User: This site sets a mixed chemical problem. Strand residues M37, L49, Y51 and P52 offer a largely greasy surface, while the loops around them add charged R35 and K53, along with F8, L14, D15, G36, P54 and H55. How can one small helical protein satisfy both? The target is a catechol 2,3-dioxygenase-like lactoylglutathione lyase family enzyme from Actinomycetota, and the binder is a 94-residue minibinder.

Target sequence: MLATLPAFSSFSVLDIDEAAHFYGDVLGLSTSVARGMLTLTLGSGAHVLVYPKPHHEPASHTVLMFPTDDIVTTVEWARSRGVVFEMLDGVGDDGIMPANEWGPANAWFRDPSGNWLSIVGEPASDPVEGS
Starting binder sequence: GIPEAVRRLDRLAEEAFRRAREFAEALRSGAPLEEIEGAKRRFYAAATEFSRLYNAVKNDPEFRPYAARIKEKLDELDFLWEALFDAYYRVMTQ

Predicted starting complex, target first:
Amino acid sequence: MLATLPAFSSFSVLDIDEAAHFYGDVLGLSTSVARGMLTLTLGSGAHVLVYPKPHHEPASHTVLMFPTDDIVTTVEWARSRGVVFEMLDGVGDDGIMPANEWGPANAWFRDPSGNWLSIVGEPASDPVEGS
Amino acid sequence: GIPEAVRRLDRLAEEAFRRAREFAEALRSGAPLEEIEGAKRRFYAAATEFSRLYNAVKNDPEFRPYAARIKEKLDELDFLWEALFDAYYRVMTQ
């Protein structure tokens, strides 16, 4: 029964107009603002509802992930748009954490309300062993 | 001081709960759109003011004797916003 319902994901922000500027103008996503709510239309065609919350506390996890086959170019583009990447332990000067035993290369940033977003590279391929 | 901030938190919570009841009534009664939007704005503003003051004092050691009681109010307001926003969403998307 739930599988046929038109479900969507959602997350909160402190200020809808500020979020609309960030997701629309800075990140270039397709956005629509109506009745104090922001709808994102993602590259996959999925919709995300972004809504205001008085006591917004950012989740400790990434709320949107942007998979790419070229993380270096994608991160450079985002930086040119004004995105500031988080310099966590293990992150290079370019804002990219290289692929490691925990996963593919990643670059993390935050929206104006402190929500976590990431640009994630391709999973590492297993080498093809020549006999 | 912290006792004065706590008294202000108590007053802000009282206002926020009052605004929440007004918003709930506007939604339940099918009030005109402008009245629903006004009630939403007033609840949001009161809850935000409470949240800002809470965040300003929550890590002060002098706040510790009050923390559990004030946190309970915060959790109640947080739940009310989520519930009323869901109701508001259904009204506005019909």

Model: The starting design divides the work between helices 2 and 3. Its F85 and Y89 cover the greasy strands, W81 and Y44 lie over P52, K53 and P54, and D78 and E82 form salt bridges with K53. On the target's other loop, E37 sits near R35. Structures here are modelled, and whether a replacement helps, hurts or leaves binding alone is likewise a computed judgment, not a measurement.

User: Take that design as the template. What happens with A to L at position 26, Y to K at position 44, S to N at position 51 and P to E at position 65?

Model: Predicted binding is reduced, so the template stays. Y44 hydrogen-bonds to the backbone of the target's L14 and packs against P52, K53 and P54; S51 hydrogen-bonds to H55. A26 and P65 have no steady target contact. The model gives no dependable placement for the new side chains, so the loss can't be pinned on any one of them.

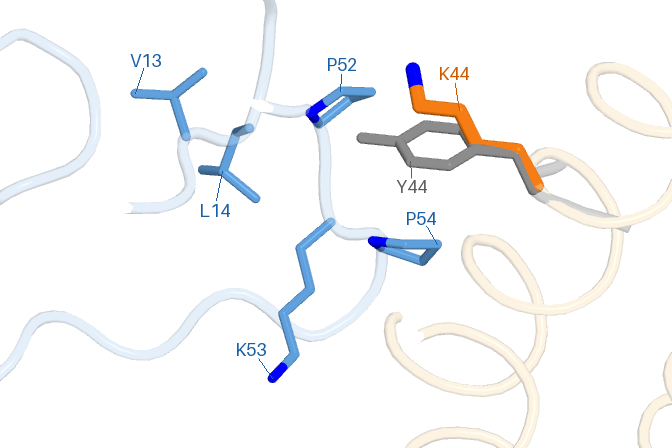
The Y44K replacement, with the old side chain gray, the new one orange, and target residues V13, L14, P52, K53 and P54 blue. Dashes in these pictures mark polar contacts in a single prediction; the text goes by what most predictions agree on, which may be fewer bonds.

User: On the same template, consider S to F at position 51, L to Y at position 74, W to Y at position 81 and Y to V at position 89.

Model: The modelled interaction gets much weaker, and the template is kept. Four contact residues change together: S51 and L74 meet H55, W81 covers P52 to P54, and Y89 packs on F8, M37 and L49. The variant's pose is too uncertain to read new contacts. Losing aromatic surface at 89 may contribute, but the edits are not separated.

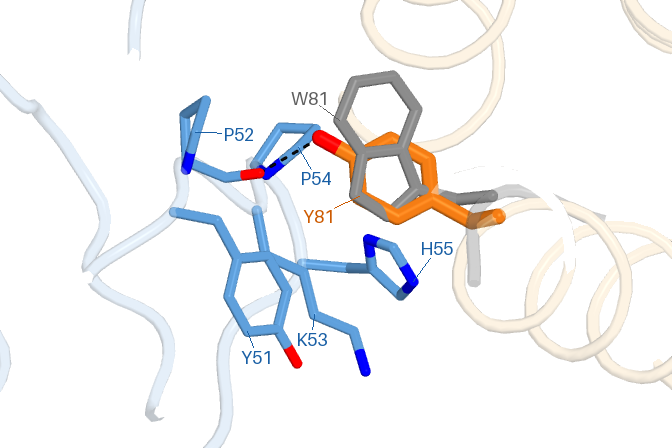
The W81Y replacement beside target residues Y51, P52, K53, P54 and H55.

User: What about W to H at position 81 alone, in helix 3?

Model: This design is inferior by the score, so W81 remains. H81 still hydrogen-bonds to the backbone of P52 and packs on K53 and P54, now touching Y51 but no longer packing on P52. Nearby, the binder's Y44 loses its hydrogen bond to L14 and its packing on K53, and E82 stops packing on K53. The smaller ring probably covers this patch less well.

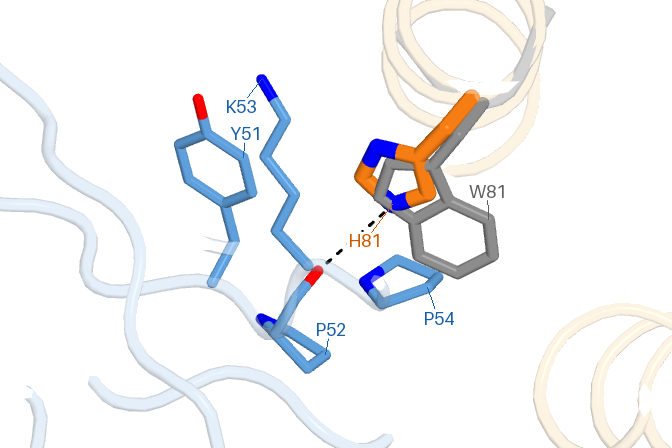
The W81H replacement beside target residues Y51, P52, K53 and P54.

User: And F to L at position 85, facing the strands?

Model: Predicted binding is essentially unchanged, and the template carries on. Both F85 and L85 pack on M37 and Y51, and the binder's Y88 gains contact with M37. Leucine is also greasy, which likely explains why it is tolerated here.

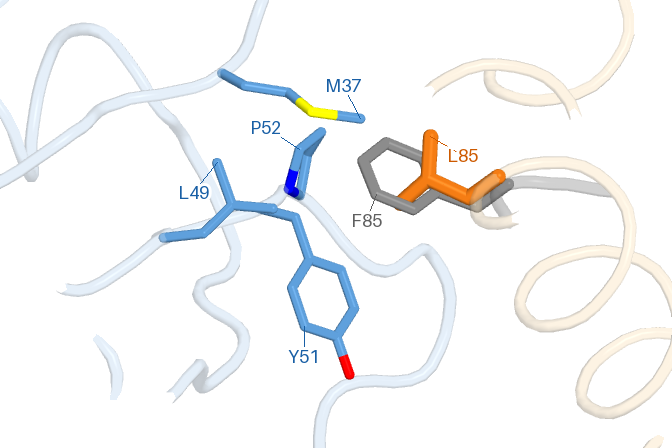
The F85L replacement beside target residues M37, L49, Y51 and P52.

User: Now L to F at position 33, A to N at position 47, L to F at position 74 and D to N at position 78.

Model: The design is predicted to bind far more weakly, and it is set aside. In the template, L33 lies at the edge near R35, A47 packs on P54, L74 packs on H55, and D78 pairs with K53. Asparagine has no charge, so the D78 salt bridge cannot survive; that is a likely cost, though the other three changes may matter as much.

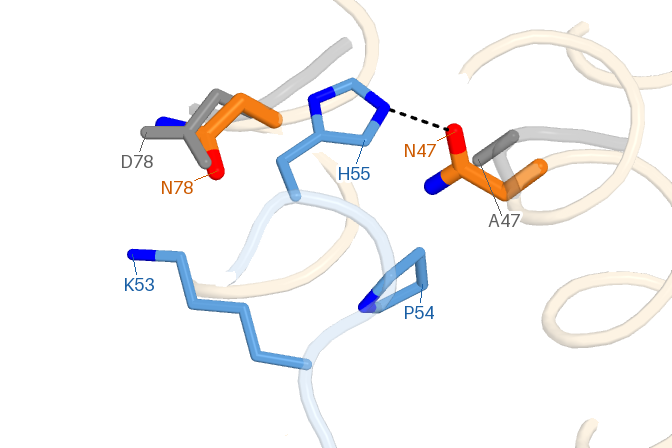
The D78N and A47N replacements beside target residues K53, P54 and H55.

User: Suppose the template takes Y to S at position 44, L to R at position 74, D to T at position 78 and F to N at position 85.

Model: Binding is predicted to diminish sharply, so none of these is carried forward. The set replaces a large aromatic at 44, greasy side chains at 74 and 85, and the negative charge at 78. No trustworthy arrangement emerges for the new residues. Placing polar groups against the greasy strands is one plausible problem, but its share is unknown.

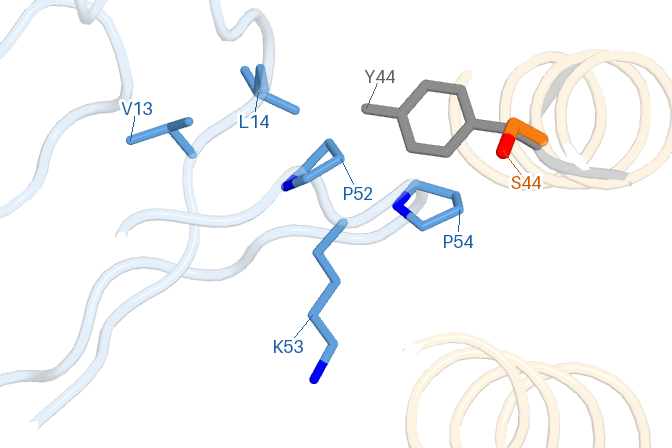
The Y44S variant laid onto the earlier design's pose, beside target residues V13, L14, P52, K53 and P54.

User: Y to K at position 44 can also be tried by itself. How does it fare?

Model: It scores about level with the template, which is retained. K44 gives up the hydrogen bond to L14 and the packing on K53, keeping only slight contact with P52 and P54. Those losses would suggest a weaker interface, so the contacts don't explain the result. It does suggest that K44 alone was not what lowered the earlier four-edit design.

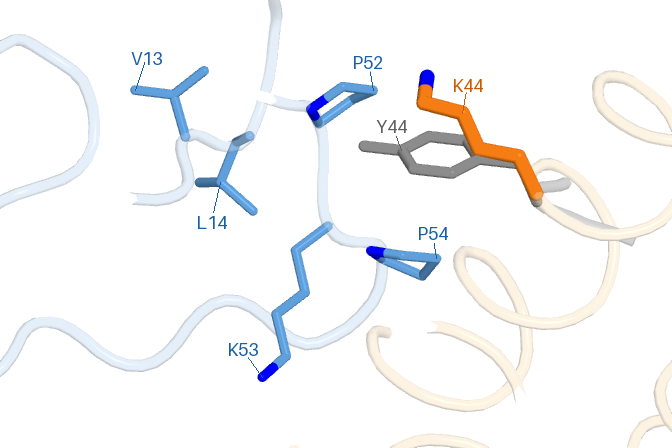
The single Y44K replacement beside target residues V13, L14, P52, K53 and P54.

User: What does T to S at position 48 do, one helical turn from Y44?

Model: This design is superior by the score, and S48 joins the template. Both T48 and S48 only graze P54, and no other contact is seen to change. Serine is slightly smaller, but the contacts give no clear reason for the gain.

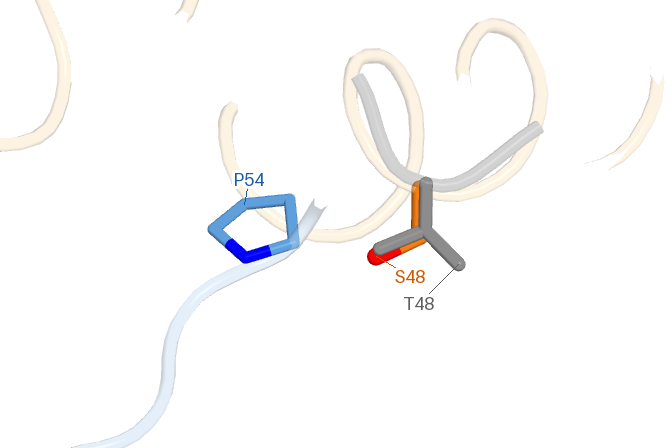
The T48S replacement beside target residue P54.

User: With S48 in place, what about A to S at position 47?

Model: The modelled interaction gets weaker, so A47 stays. Either residue packs on P54. Serine's added polarity may suit that proline less well than alanine's plain methyl group, since the recorded contact itself is the same.

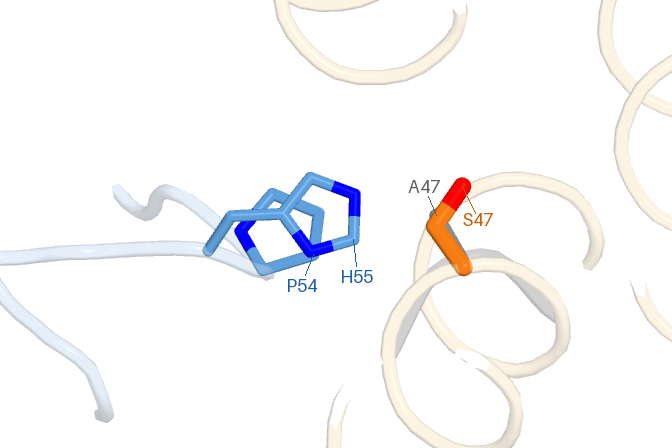
The A47S replacement beside target residues P54 and H55.

User: Next come Y to V at position 44, A to L at position 47, L to A at position 74 and D to S at position 78.

Model: Predicted binding falls steeply, and the S48 template is unchanged. V44 cannot make the side-chain hydrogen bond that Y44 makes to L14, and S78 lacks the charge that D78 offers K53. Either could hurt, but the pose is unreliable and the effect of L47 is hidden among the others.

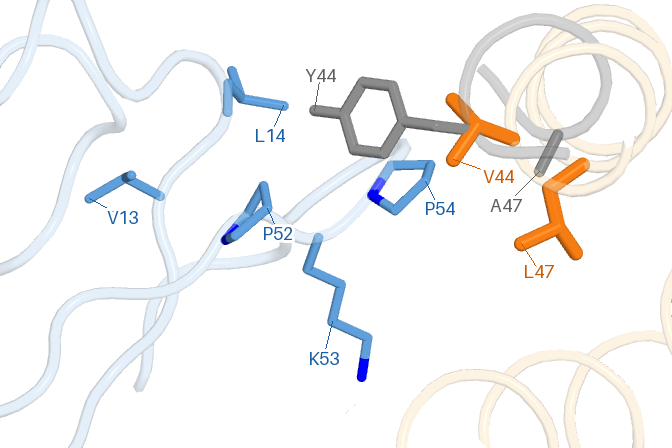
The Y44V and A47L replacements beside target residues V13, L14, P52, K53 and P54.

User: Try K to M at position 40, N to E at position 55, E to P at position 82 and M to A at position 92.

Model: The design is predicted to bind more weakly, and the template holds. There are gains: E55 hydrogen-bonds to H55, D78 does too, and E37 packs on R35. M40 grazes R35 and G36, and A92 still packs on R35. However, P82 loses E82's hydrogen bond to Y51 and salt bridge with K53, while S51 loses its bond to H55 and Y54 its packing there. The lost charge at 82 is a plausible main cost, not an isolated one.

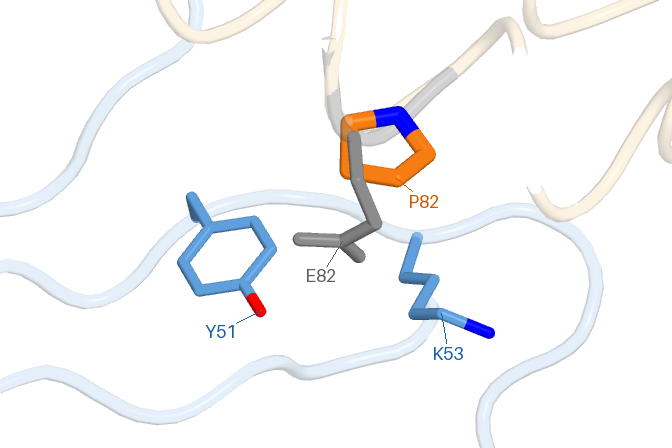
The E82P replacement beside target residues Y51 and K53.

User: What follows from Y to M at position 44, N to L at position 55, D to S at position 78 and W to A at position 81?

Model: A large drop in predicted binding follows, so the template stands. Y44 and W81 together cover P52, K53 and P54, and each hydrogen-bonds to target backbone. M44 and A81 lack the groups for those side-chain bonds, which may explain part of the fall. D78's charge is lost as well, and the model offers no firm pose.

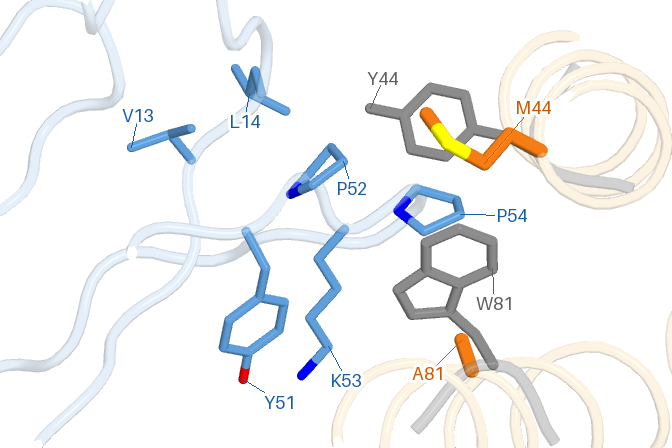
The Y44M and W81A replacements beside target residues V13, L14, Y51, P52, K53 and P54.

User: Then N to Y at position 55 alone, near the end of helix 2?

Model: Predicted binding is greatly reduced, and N55 is kept. N55 has only a light touch on H55, so little direct contact was at stake. Tyrosine is much bulkier and may not fit there, although the uncertain pose can't confirm a clash.

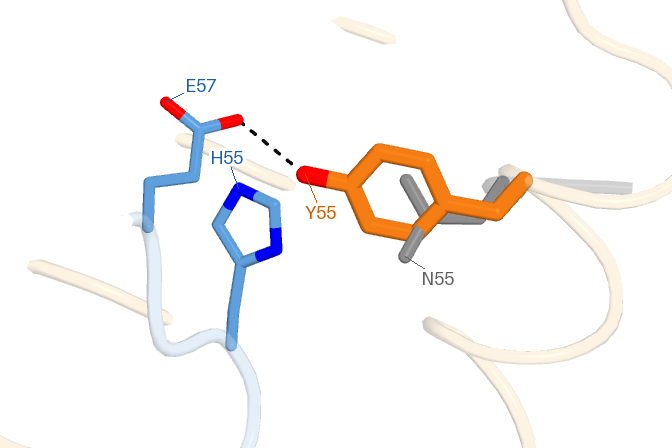
The N55Y replacement beside target residues H55 and E57.

User: Consider E to M at position 37, Y to W at position 54, E to I at position 82 and Y to I at position 89.

Model: This set is far inferior by the score, leaving the template as it was. E37 pairs with R35 and E82 with K53; M37 and I82 on the binder carry no charge to replace them. Losing both salt bridges is a reasonable suspect, but Y54's packing on H55 and Y89's on F8, M37 and L49 are disturbed too.

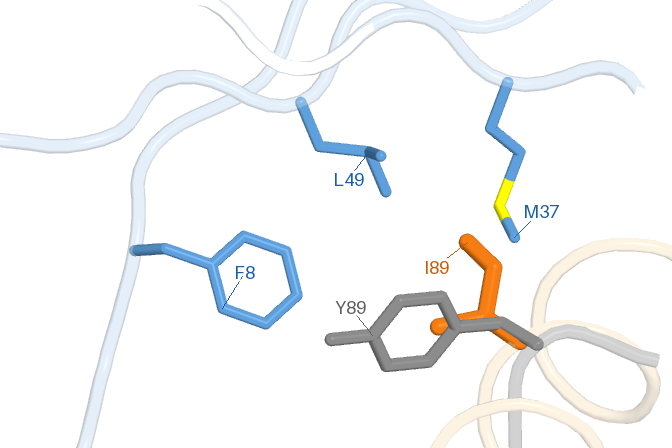
The Y89I replacement beside target residues F8, M37 and L49.

User: How about L to F at position 33, E to I at position 37, A to Q at position 47 and F to M at position 85?

Model: The modelled interaction becomes much weaker, and the set is dropped. L33 packs on R35, E37 pairs with it, A47 packs on P54, and F85 packs on M37, Y51 and P52. I37 cannot keep the salt bridge, a probable cost. Whether M85 harms anything by itself remains open, as no settled pose is found.

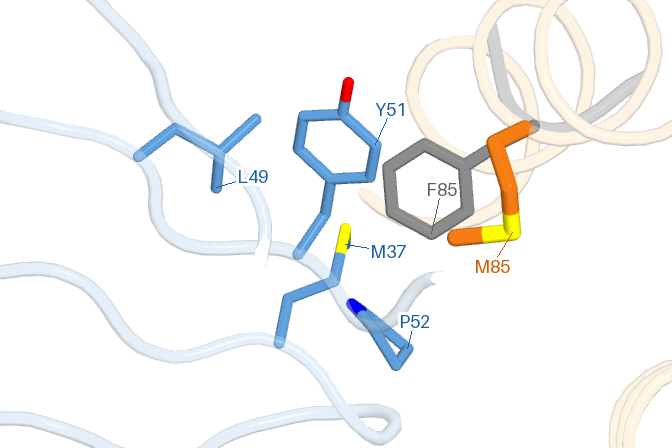
The F85M replacement beside target residues M37, L49, Y51 and P52.

User: L to H at position 74 isolates one contact with H55. What is its effect?

Model: Binding is predicted to diminish greatly, so L74 remains. H74 still packs on the target's H55, but the binder's Y54 no longer does. Histidine is more polar than leucine and may suit this contact poorly, yet the visible loss seems small beside so large a drop.

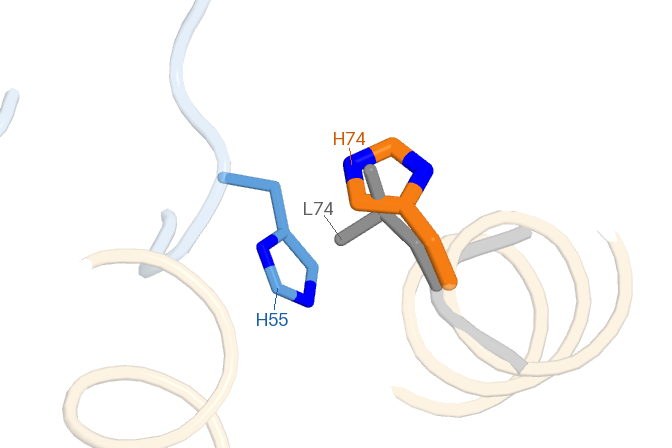
The L74H replacement beside target residue H55.

User: What if A to L at position 47, S to N at position 48, L to E at position 74 and M to L at position 92 come together?

Model: The design is predicted to bind much more weakly, and the template persists. E74 puts a charge where greasy L74 packed on H55, a likely handicap. A47 had packed on P54 and M92 on R35, while S48 only brushed P54. With no reliable pose, L47, N48 and L92 can't be judged separately.

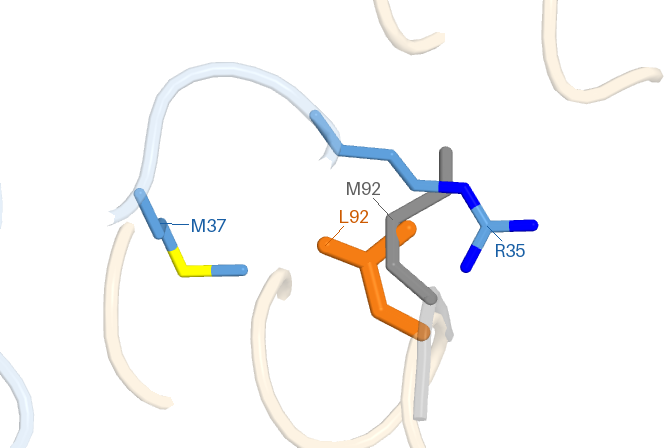
The M92L replacement beside target residues R35 and M37.

User: Position 44 again, now Y to N alone?

Model: Predicted binding is reduced, and Y44 stays. N44 keeps only faint contact with P54, losing the bond to L14's backbone and the packing on P52 and K53. Asparagine is probably too small to cover what tyrosine covers.

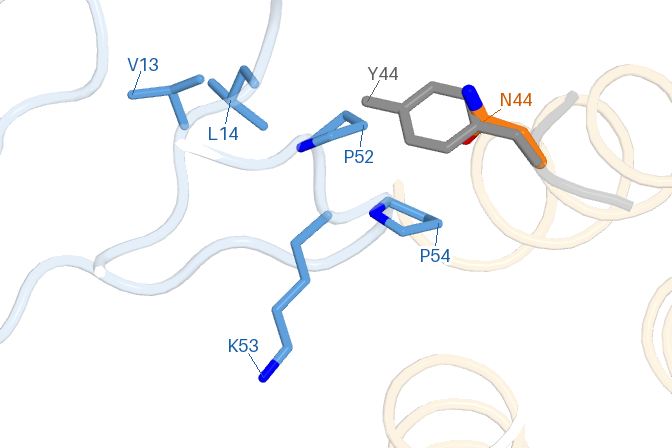
The Y44N replacement beside target residues V13, L14, P52, K53 and P54.

User: And P to R at position 3, K to F at position 40, A to F at position 47 and E to R at position 76?

Model: This design is predicted to bind far more tightly, and all four replacements enter the template. F40 packs on P52, where K40 only skimmed R35. F47 packs on H55 as well as P54. E37 adds packing on R35, S51 gains a hydrogen bond to the backbone of P54, and F85 exchanges P52 for L49; E82 stops packing on K53 but keeps its salt bridge. The added aromatic surface likely helps. R3 and R76 have no steady target contact, and their share is unresolved.

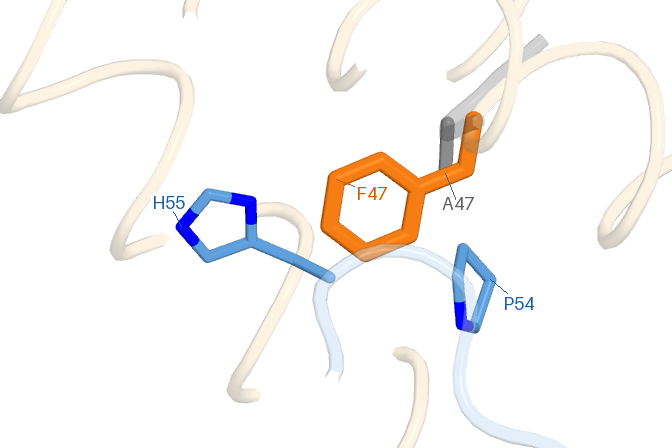
The A47F replacement beside target residues P54 and H55.

User: Which design is best overall, then, and what does this target want from a binder?

Model: The best is this last one, which carries S48 plus R3, F40, F47 and R76, and is predicted to bind far more tightly than the start.

Final binder sequence: GIREAVRRLDRLAEEAFRRAREFAEALRSGAPLEEIEGAFRRFYAAFSEFSRLYNAVKNDPEFRPYAARIKEKLDRLDFLWEALFDAYYRVMTQ

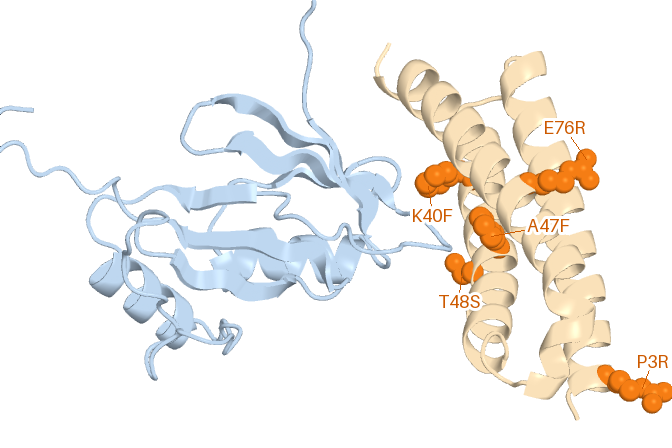
The whole final complex, with the target pale blue, the binder pale orange, and side chains that differ from the start as orange spheres.

The predictions favor a broad aromatic at 81 over P52, K53 and P54: histidine alone weakens the design, and the tyrosine and alanine variants fail in company. At 44, tyrosine makes the richest contacts; lysine holds level, but asparagine does not. Greasy side chains suit 85, where leucine matches phenylalanine, and leucine is favored at 74 beside H55. Y89 covers F8, M37 and L49, and both sets that replace it do much worse.

Negative charge is favored at 78 and 82 facing K53, and at 37 facing R35, though every test of these came in a group. Phenylalanine at 40 and 47 appears in the strongest design, but neither is proven alone. Small serine is favored at 48, for reasons the contacts don't show. What to avoid is tyrosine at 55, serine at 47, histidine at 74 and, more tentatively, giving up the acids that face K53 and R35.